Substitutions in a minibinder against a bacterial DUF4258 domain-containing protein

The target is a DUF4258 domain-containing protein from bacteria.

Target sequence: MERLFWTKHSEAKMSFYHLSKQRVQRVLHTPKRIEEGIAPNTIAIMQVAGSQKHPYEIWVMLQETKTRRKIISAWRYPGRTKPGQPLPEEILREIREVRI

Starting binder: QLGQDVSKMTAVRAARALLRAIRMPGTPAARRFQRKLLAHAERLARRSKSPKTRRHSRKTVRILRKHGLSRDPKTRYALFRAVFRAALHQ

Folding the sequences together gives this model.
Amino acid sequence: MERLFWTKHSEAKMSFYHLSKQRVQRVLHTPKRIEEGIAPNTIAIMQVAGSQKHPYEIWVMLQETKTRRKIISAWRYPGRTKPGQPLPEEILREIREVRI
Amino acid sequence: QLGQDVSKMTAVRAARALLRAIRMPGTPAARRFQRKLLAHAERLARRSKSPKTRRHSRKTVRILRKHGLSRDPKTRYALFRAVFRAALHQ
Repeated sequence: MERLFWTKHSEAKMSFYHLSKQRVQRVLHTPKRIEEGIAPNTIAIMQVAGSQKHPYEIWVMLQETKTRRKIISAWRYPGRTKPGQPLPEEILREIREVRI
Repeated sequence: QLGQDVSKMTAVRAARALLRAIRMPGTPAARRFQRKLLAHAERLARRSKSPKTRRHSRKTVRILRKHGLSRDPKTRYALFRAVFRAALHQ
């Protein structure tokens, strides 16, 4: 019933950032941060990755319809976002790319 | 939005409703949402067939009873995570 659908945009982003489907699914199951998307019924979710020496975050955008859960984007952000602080512009640009 | 039936929300919809309720804490709509979310989480903690949904729903109950719809970033993330994971495994 709720099978993941991978959009062409998400597959292109995953290829560019070297993110496997399994890695993205781990973010889905244990997100650390959740933010609203711009498009209807979307969110951006994040999991901390890397080390203190090489920190990054893995971000995934989800959209739900009545029939399926779509992965609509994914990327690596170099660094650590801070709780309660505005998102860096680089992340906001990624979120805006999937507003439709 | 804040008046949505919590029992019918998908994981993404639940997360968005929670994000919006936290921006307007203390309003009648946000308090109503908090009460409905708490009642729903209590029901899931007792009745869900999914062990993961029961676990995350119990966490949701604990956070809501102790802190309500807190603006504290760590508490907010813990609540979002518990609500999202409960709905995801439902």

All structures and binding effects here are computed rather than measured, so they may be mistaken.

Problem. Does the binder substitution Val12Tyr cost us anything in predicted binding?

Solution. Yes, a great deal of predicted binding is lost. Val12, in helix 1, nestles among target Asn41, Thr42, Ile43, Leu62 and Glu64, and its backbone hydrogen-bonds to that glutamate. The mutant cannot be placed reliably on the target, suggesting that tyrosine is too bulky. The starting binder remains the incumbent, the best design so far.

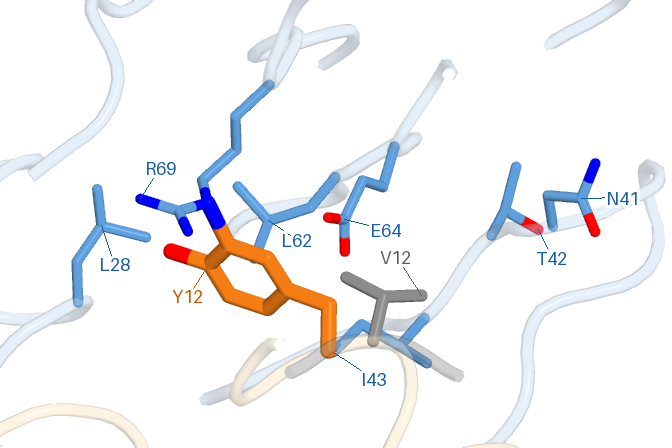
Val12Tyr near target Ile43, Leu62 and Glu64, with the old side chain gray, the new one orange and target residues blue. Each close-up shows one of several predicted models, with close polar atoms joined by dashes; the text follows the consensus of the predictions, so the two can differ.

Problem. Would Arg85Leu be a step backward for this binder?

Solution. No, it is a predicted step forward. Arg85, in helix 4, hydrogen-bonds to the backbone of target His29, whereas leucine rests against target His29 and Pro31. Those rings probably suit a nonpolar neighbor better than a charged one. This mutant becomes the incumbent.

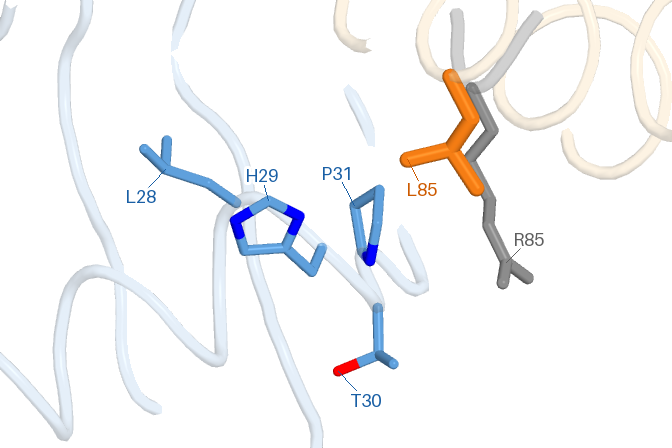
Arg85Leu beside target His29 and Pro31.

Problem. True or false: compared with the incumbent, Val12Met changes predicted binding very little.

Solution. False; modelled binding deteriorates sharply. Valine's snug fit gives way to a complex with no dependable arrangement. Methionine is also hydrophobic, so size or shape seems to be the difficulty. Val12 stays.

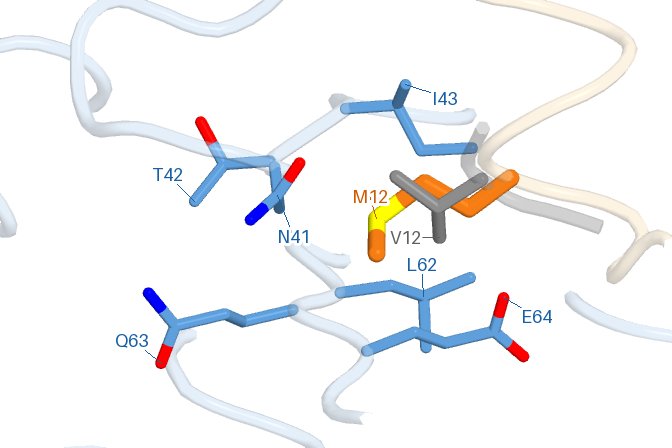
Val12Met among target Ile43, Leu62 and Glu64.

Problem. If you don't mind my asking, does Arg13Glu reduce the binder's expected hold on the target?

Solution. No, the predicted hold becomes firmer. Arg13, in helix 1, has no lasting partner, while glutamate forms a salt bridge with target Lys66. The gain could come from that pairing or simply from removing a positive charge near the lysine. Glu13 joins Leu85 in the incumbent.

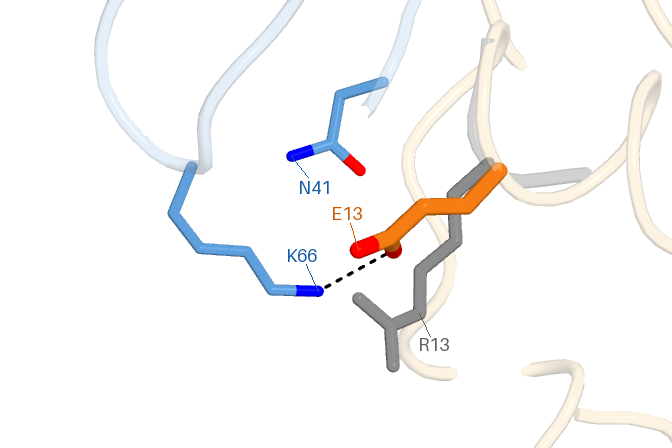
Arg13Glu with target Asn41 and Lys66.

Problem. Do Arg16Lys and Leu85Arg together cost any predicted binding?

Solution. Yes, computed binding is lost. In helix 1, Lys16 keeps arginine's salt bridge to target Glu36, its hydrogen bond to the Thr42 backbone and its contact with Ile43, but lets go of target Asn41 and the Gly37 backbone. Arg85 regains the backbone bond to target His29 and abandons Pro31. Undoing the earlier gain at 85 plausibly contributes, though lysine's share is unknown. Neither is kept.

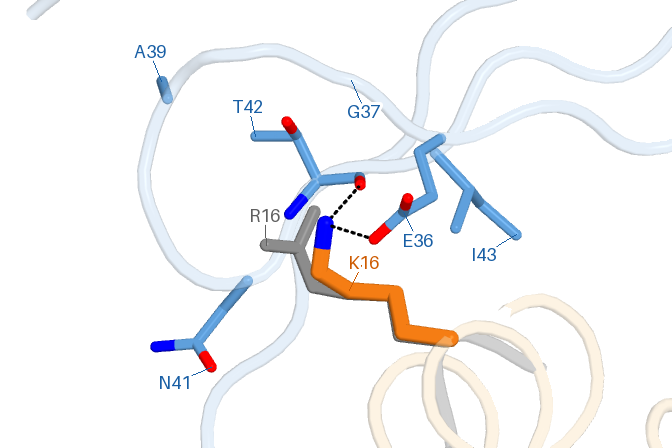
Arg16Lys with target Glu36, Gly37, Thr42 and Ile43.

Problem. Would Glu13Gln with Phe84Leu be a step backward?

Solution. Yes, predicted binding worsens greatly. Gln13 loses the salt bridge to target Lys66 and only grazes Asn41. Phe84, in helix 4, covers target Pro31, Ile34, Ile43 and Leu62, a hydrophobic patch that the smaller leucine scarcely reaches. Binder Tyr77 and Leu85 also shed contacts. Poorer filling of the patch is a plausible cause, but this mutant alone cannot separate the substitutions. The incumbent stands.

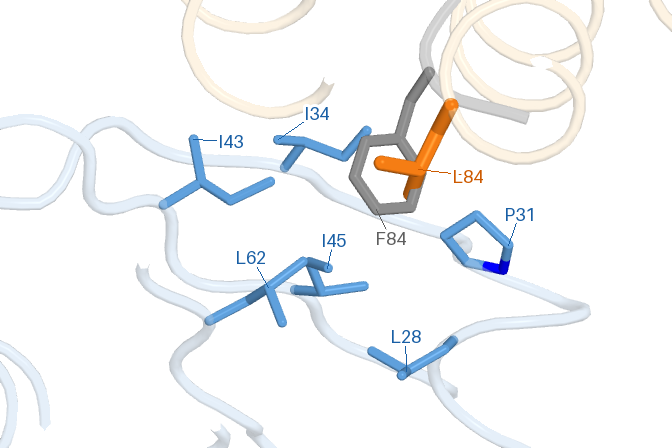
Phe84Leu over target Pro31, Ile34, Ile43 and Leu62.

Problem. True or false: Arg16Ile changes the incumbent's predicted binding very little.

Solution. True, computed binding is about the same. Isoleucine gives up the salt bridge and the hydrogen bonds to the target backbone, yet still lies against target Glu36, Asn41 and Ile43. Covering this surface may therefore serve as well as making the polar bonds. The incumbent keeps Arg16.

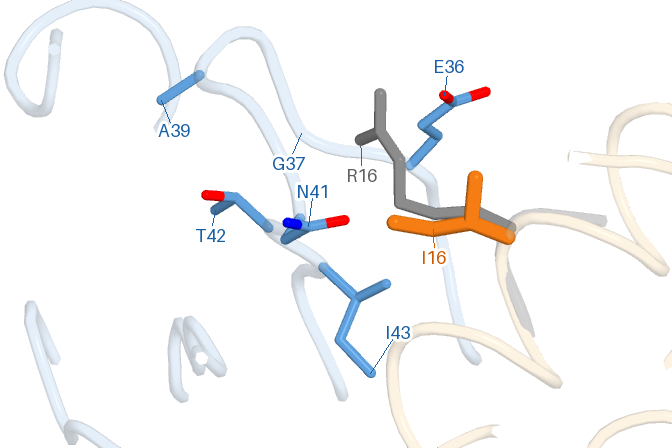
Arg16Ile against target Glu36, Asn41 and Ile43.

Problem. May I ask whether Lys59Glu with Phe80Val loosens the modelled hold on the target?

Solution. No, the modelled hold becomes much firmer. In helix 4, Phe80 only brushes target Ile34, whereas valine settles against it. Position 59, in helix 3, has no stable target contact before or after. Elsewhere, binder Arg76 gains a salt bridge to target Glu35 while approaching the like-charged Arg33, binder Arg20 leans onto target Glu36, and binder Ala15 leaves target Ile43. The smaller valine may let the helix seat better, and Glu59 may help by tempering the binder's positive charge, but neither can be credited alone. Both enter the incumbent.

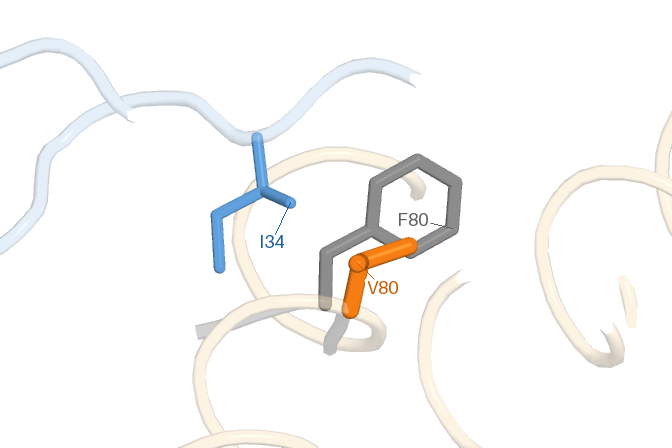
Phe80Val next to target Ile34.

Problem. Does Tyr77Gly cost us anything in computed binding?

Solution. No cost is evident; predicted binding holds. Tyr77, in helix 4, hydrogen-bonds to target Arg33 and lies against it and Pro83. Glycine loses all this, but binder Arg76 also ceases to crowd target Arg33, which might compensate. With no gain, Tyr77 stays.

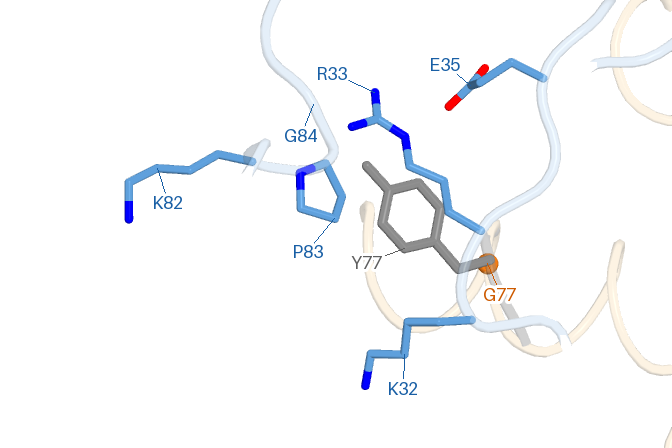
Tyr77Gly near target Arg33 and Pro83.

Problem. Would Thr10His set this binder back?

Solution. No, the prediction is more like standing still. In the loop before helix 1, either side chain touches target Glu64 and Lys66, so the larger ring appears to add little. Thr10 is retained.

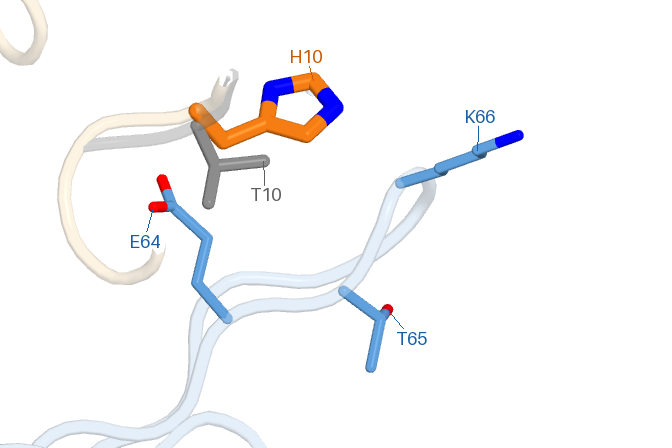
Thr10His beside target Glu64 and Lys66.

Problem. True or false: Val12Trp makes little difference to predicted binding.

Solution. False; predicted binding deteriorates severely. Tryptophan reaches target Gln63 and Arg69 but leaves Asn41 and Thr42, and the backbones of binder residues 11 and 12 both lose their hydrogen bonds to target Glu64. Binder Arg16 also loses its bond to target Gly37. The large ring probably pries the start of helix 1 away, and new hydrogen bonds elsewhere do not make up for it. Val12 remains.

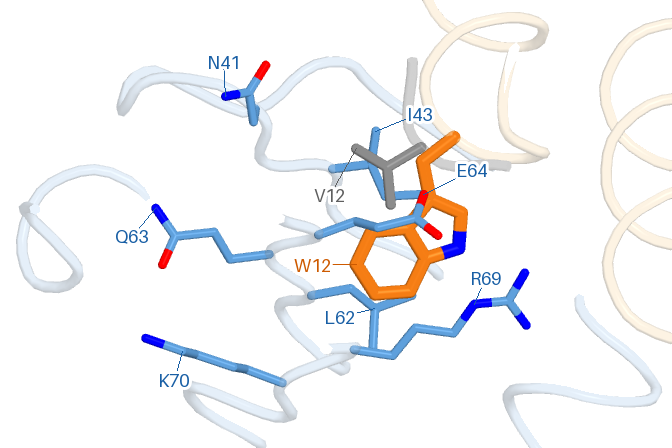
Val12Trp among target Ile43, Leu62, Glu64 and Arg69.

Problem. Forgive the question, but does Arg20Ser weaken the binder's expected grip?

Solution. No, the expected grip is essentially unaffected. Arg20, in helix 1, forms a salt bridge with target Glu36, which serine does not reach. Binder Arg16 and Arg23 pair with the same glutamate, so this bridge may be redundant. The incumbent is unchanged.

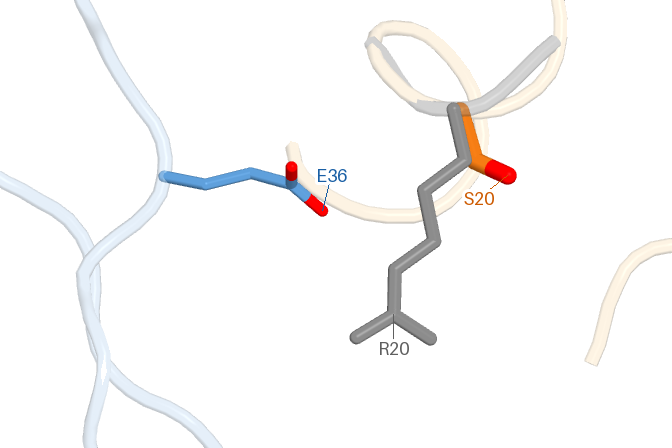
Arg20Ser facing target Glu36.

Problem. Is there a predicted binding cost to Thr10Arg with Leu88Val?

Solution. No, modelled binding holds about level. Arg10 adds a salt bridge to target Glu2 and hydrogen bonds to the backbone of target Thr65 and Arg68, but sits near the positive charge of target Arg69. In helix 4, shortening Leu88 trades contact with target Arg69 for Met1. Gains and losses may cancel, or each may be small. Neither substitution is carried forward.

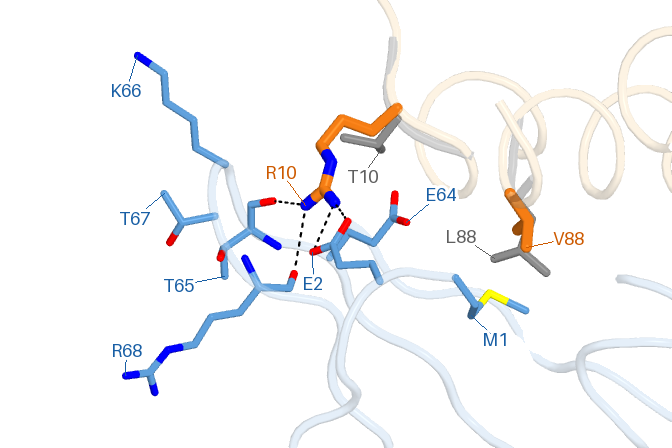
Thr10Arg and Leu88Val with target Met1, Glu2, Thr65 and Arg68.

Problem. Would Val12Tyr be a step backward on the present incumbent?

Solution. Yes, computed binding worsens greatly. This time tyrosine can be placed, reaching target Ile45 and Arg69 at the expense of Asn41 and Thr42. As with tryptophan, the binder's backbone bonds to target Glu64 disappear. The improvements elsewhere apparently cannot offset an oversized residue here, and valine stays.

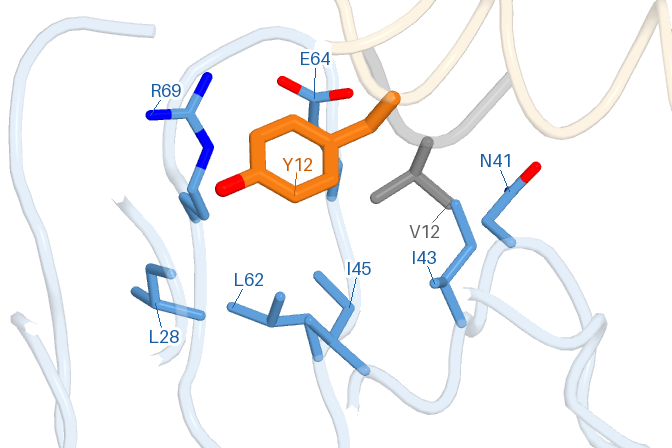
Val12Tyr among target Ile43, Ile45, Leu62 and Glu64.

Problem. True or false: His89Asn leaves predicted binding close to the incumbent's.

Solution. True, the prediction hardly moves. His89, at the end of helix 4, rests against target His29, while asparagine only skims it. This peripheral contact seems to contribute little. His89 is kept.

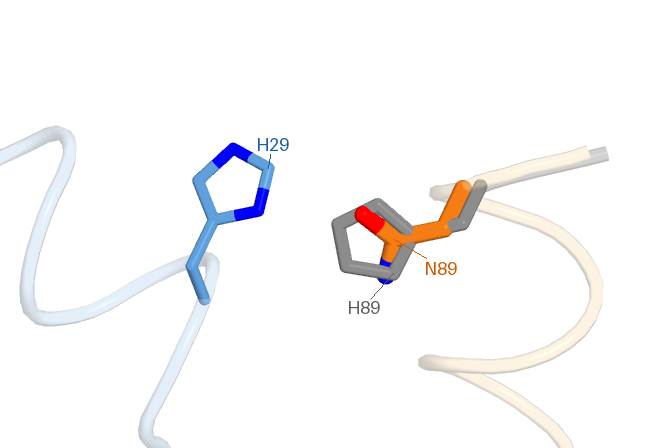
His89Asn beside target His29.

Problem. I hope you don't mind my asking, but does Tyr77Trp reduce the predicted hold?

Solution. No, the predicted hold is much the same. Tryptophan spreads onto target Lys32, Met46 and Lys82 but loses the hydrogen bond to target Arg33, and binder Arg81 comes near the like-charged target Lys32. Since glycine also makes little difference, this position appears tolerant. The incumbent retains tyrosine.

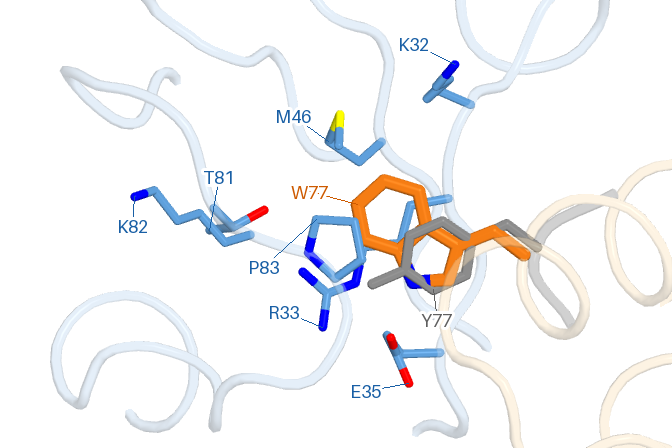
Tyr77Trp with target Lys32, Arg33, Met46 and Pro83.

Problem. Does Thr10Ser cost anything in modelled binding?

Solution. No, modelled binding holds. Serine replaces threonine's contacts against target Glu64 and Lys66 with a hydrogen bond to that glutamate, apparently an even exchange. Thr10 stays.

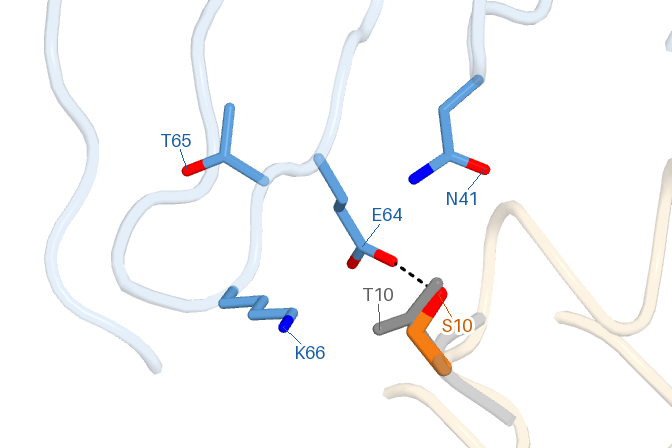
Thr10Ser near target Glu64 and Lys66.

Problem. Would Glu13Gln on its own be a step backward?

Solution. No, predicted binding stands about still. Glutamine forfeits the salt bridge to target Lys66 and makes only glancing contact with Asn41. The benefit of Arg13Glu therefore probably owes more to removing arginine than to forming the bridge. The result also points to Phe84Leu as the main liability in the earlier pair, although the incumbent has changed since then. Glu13 is kept.

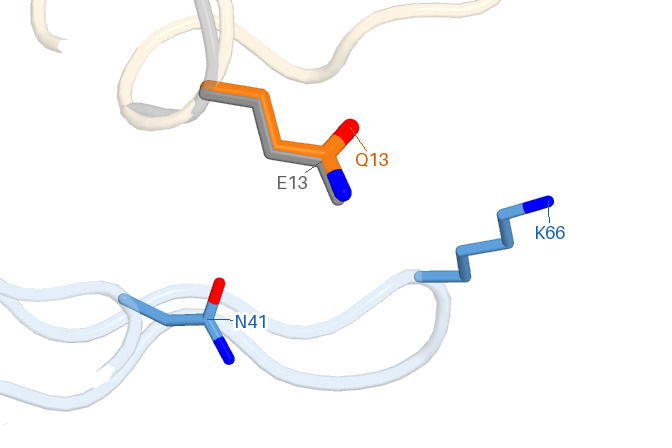
Glu13Gln with target Asn41 and Lys66.

The best design overall carries Arg13Glu, Lys59Glu, Phe80Val and Arg85Leu, and it is predicted to bind far better than the start.

Final binder: QLGQDVSKMTAVEAARALLRAIRMPGTPAARRFQRKLLAHAERLARRSKSPKTRRHSRETVRILRKHGLSRDPKTRYALVRAVFLAALHQ

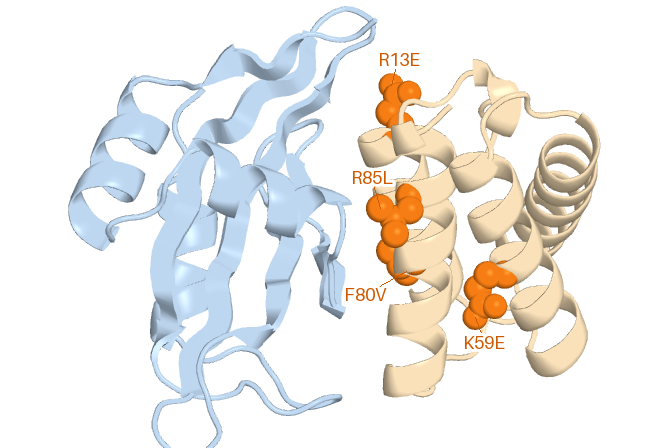
The whole final complex, with the target pale blue, the binder pale orange and side chains that differ from the start as orange spheres.

The predictions favor a binder whose helices 1 and 4 fit closely over the target's hydrophobic strand residues Ile34, Ile43 and Leu62. Binder position 12 calls for compact valine, with the backbone there free to bond to target Glu64, while position 84 appears to need the reach of phenylalanine. Leucine at 85 suits target His29 and Pro31. Valine at 80 is favored together with glutamate at 59, and position 13 does well with glutamate or neutral glutamine near target Lys66.

Binder arginines surround target Glu36, though isoleucine at 16 or serine at 20 is individually tolerated. Binder positions 10, 77 and 89 also accept the substitutions tried, and extra contacts at 10 and 77 bring no evident predicted gain. The things to avoid are long or aromatic side chains at 12, arginine at 13 or 85, and probably a smaller side chain at 84.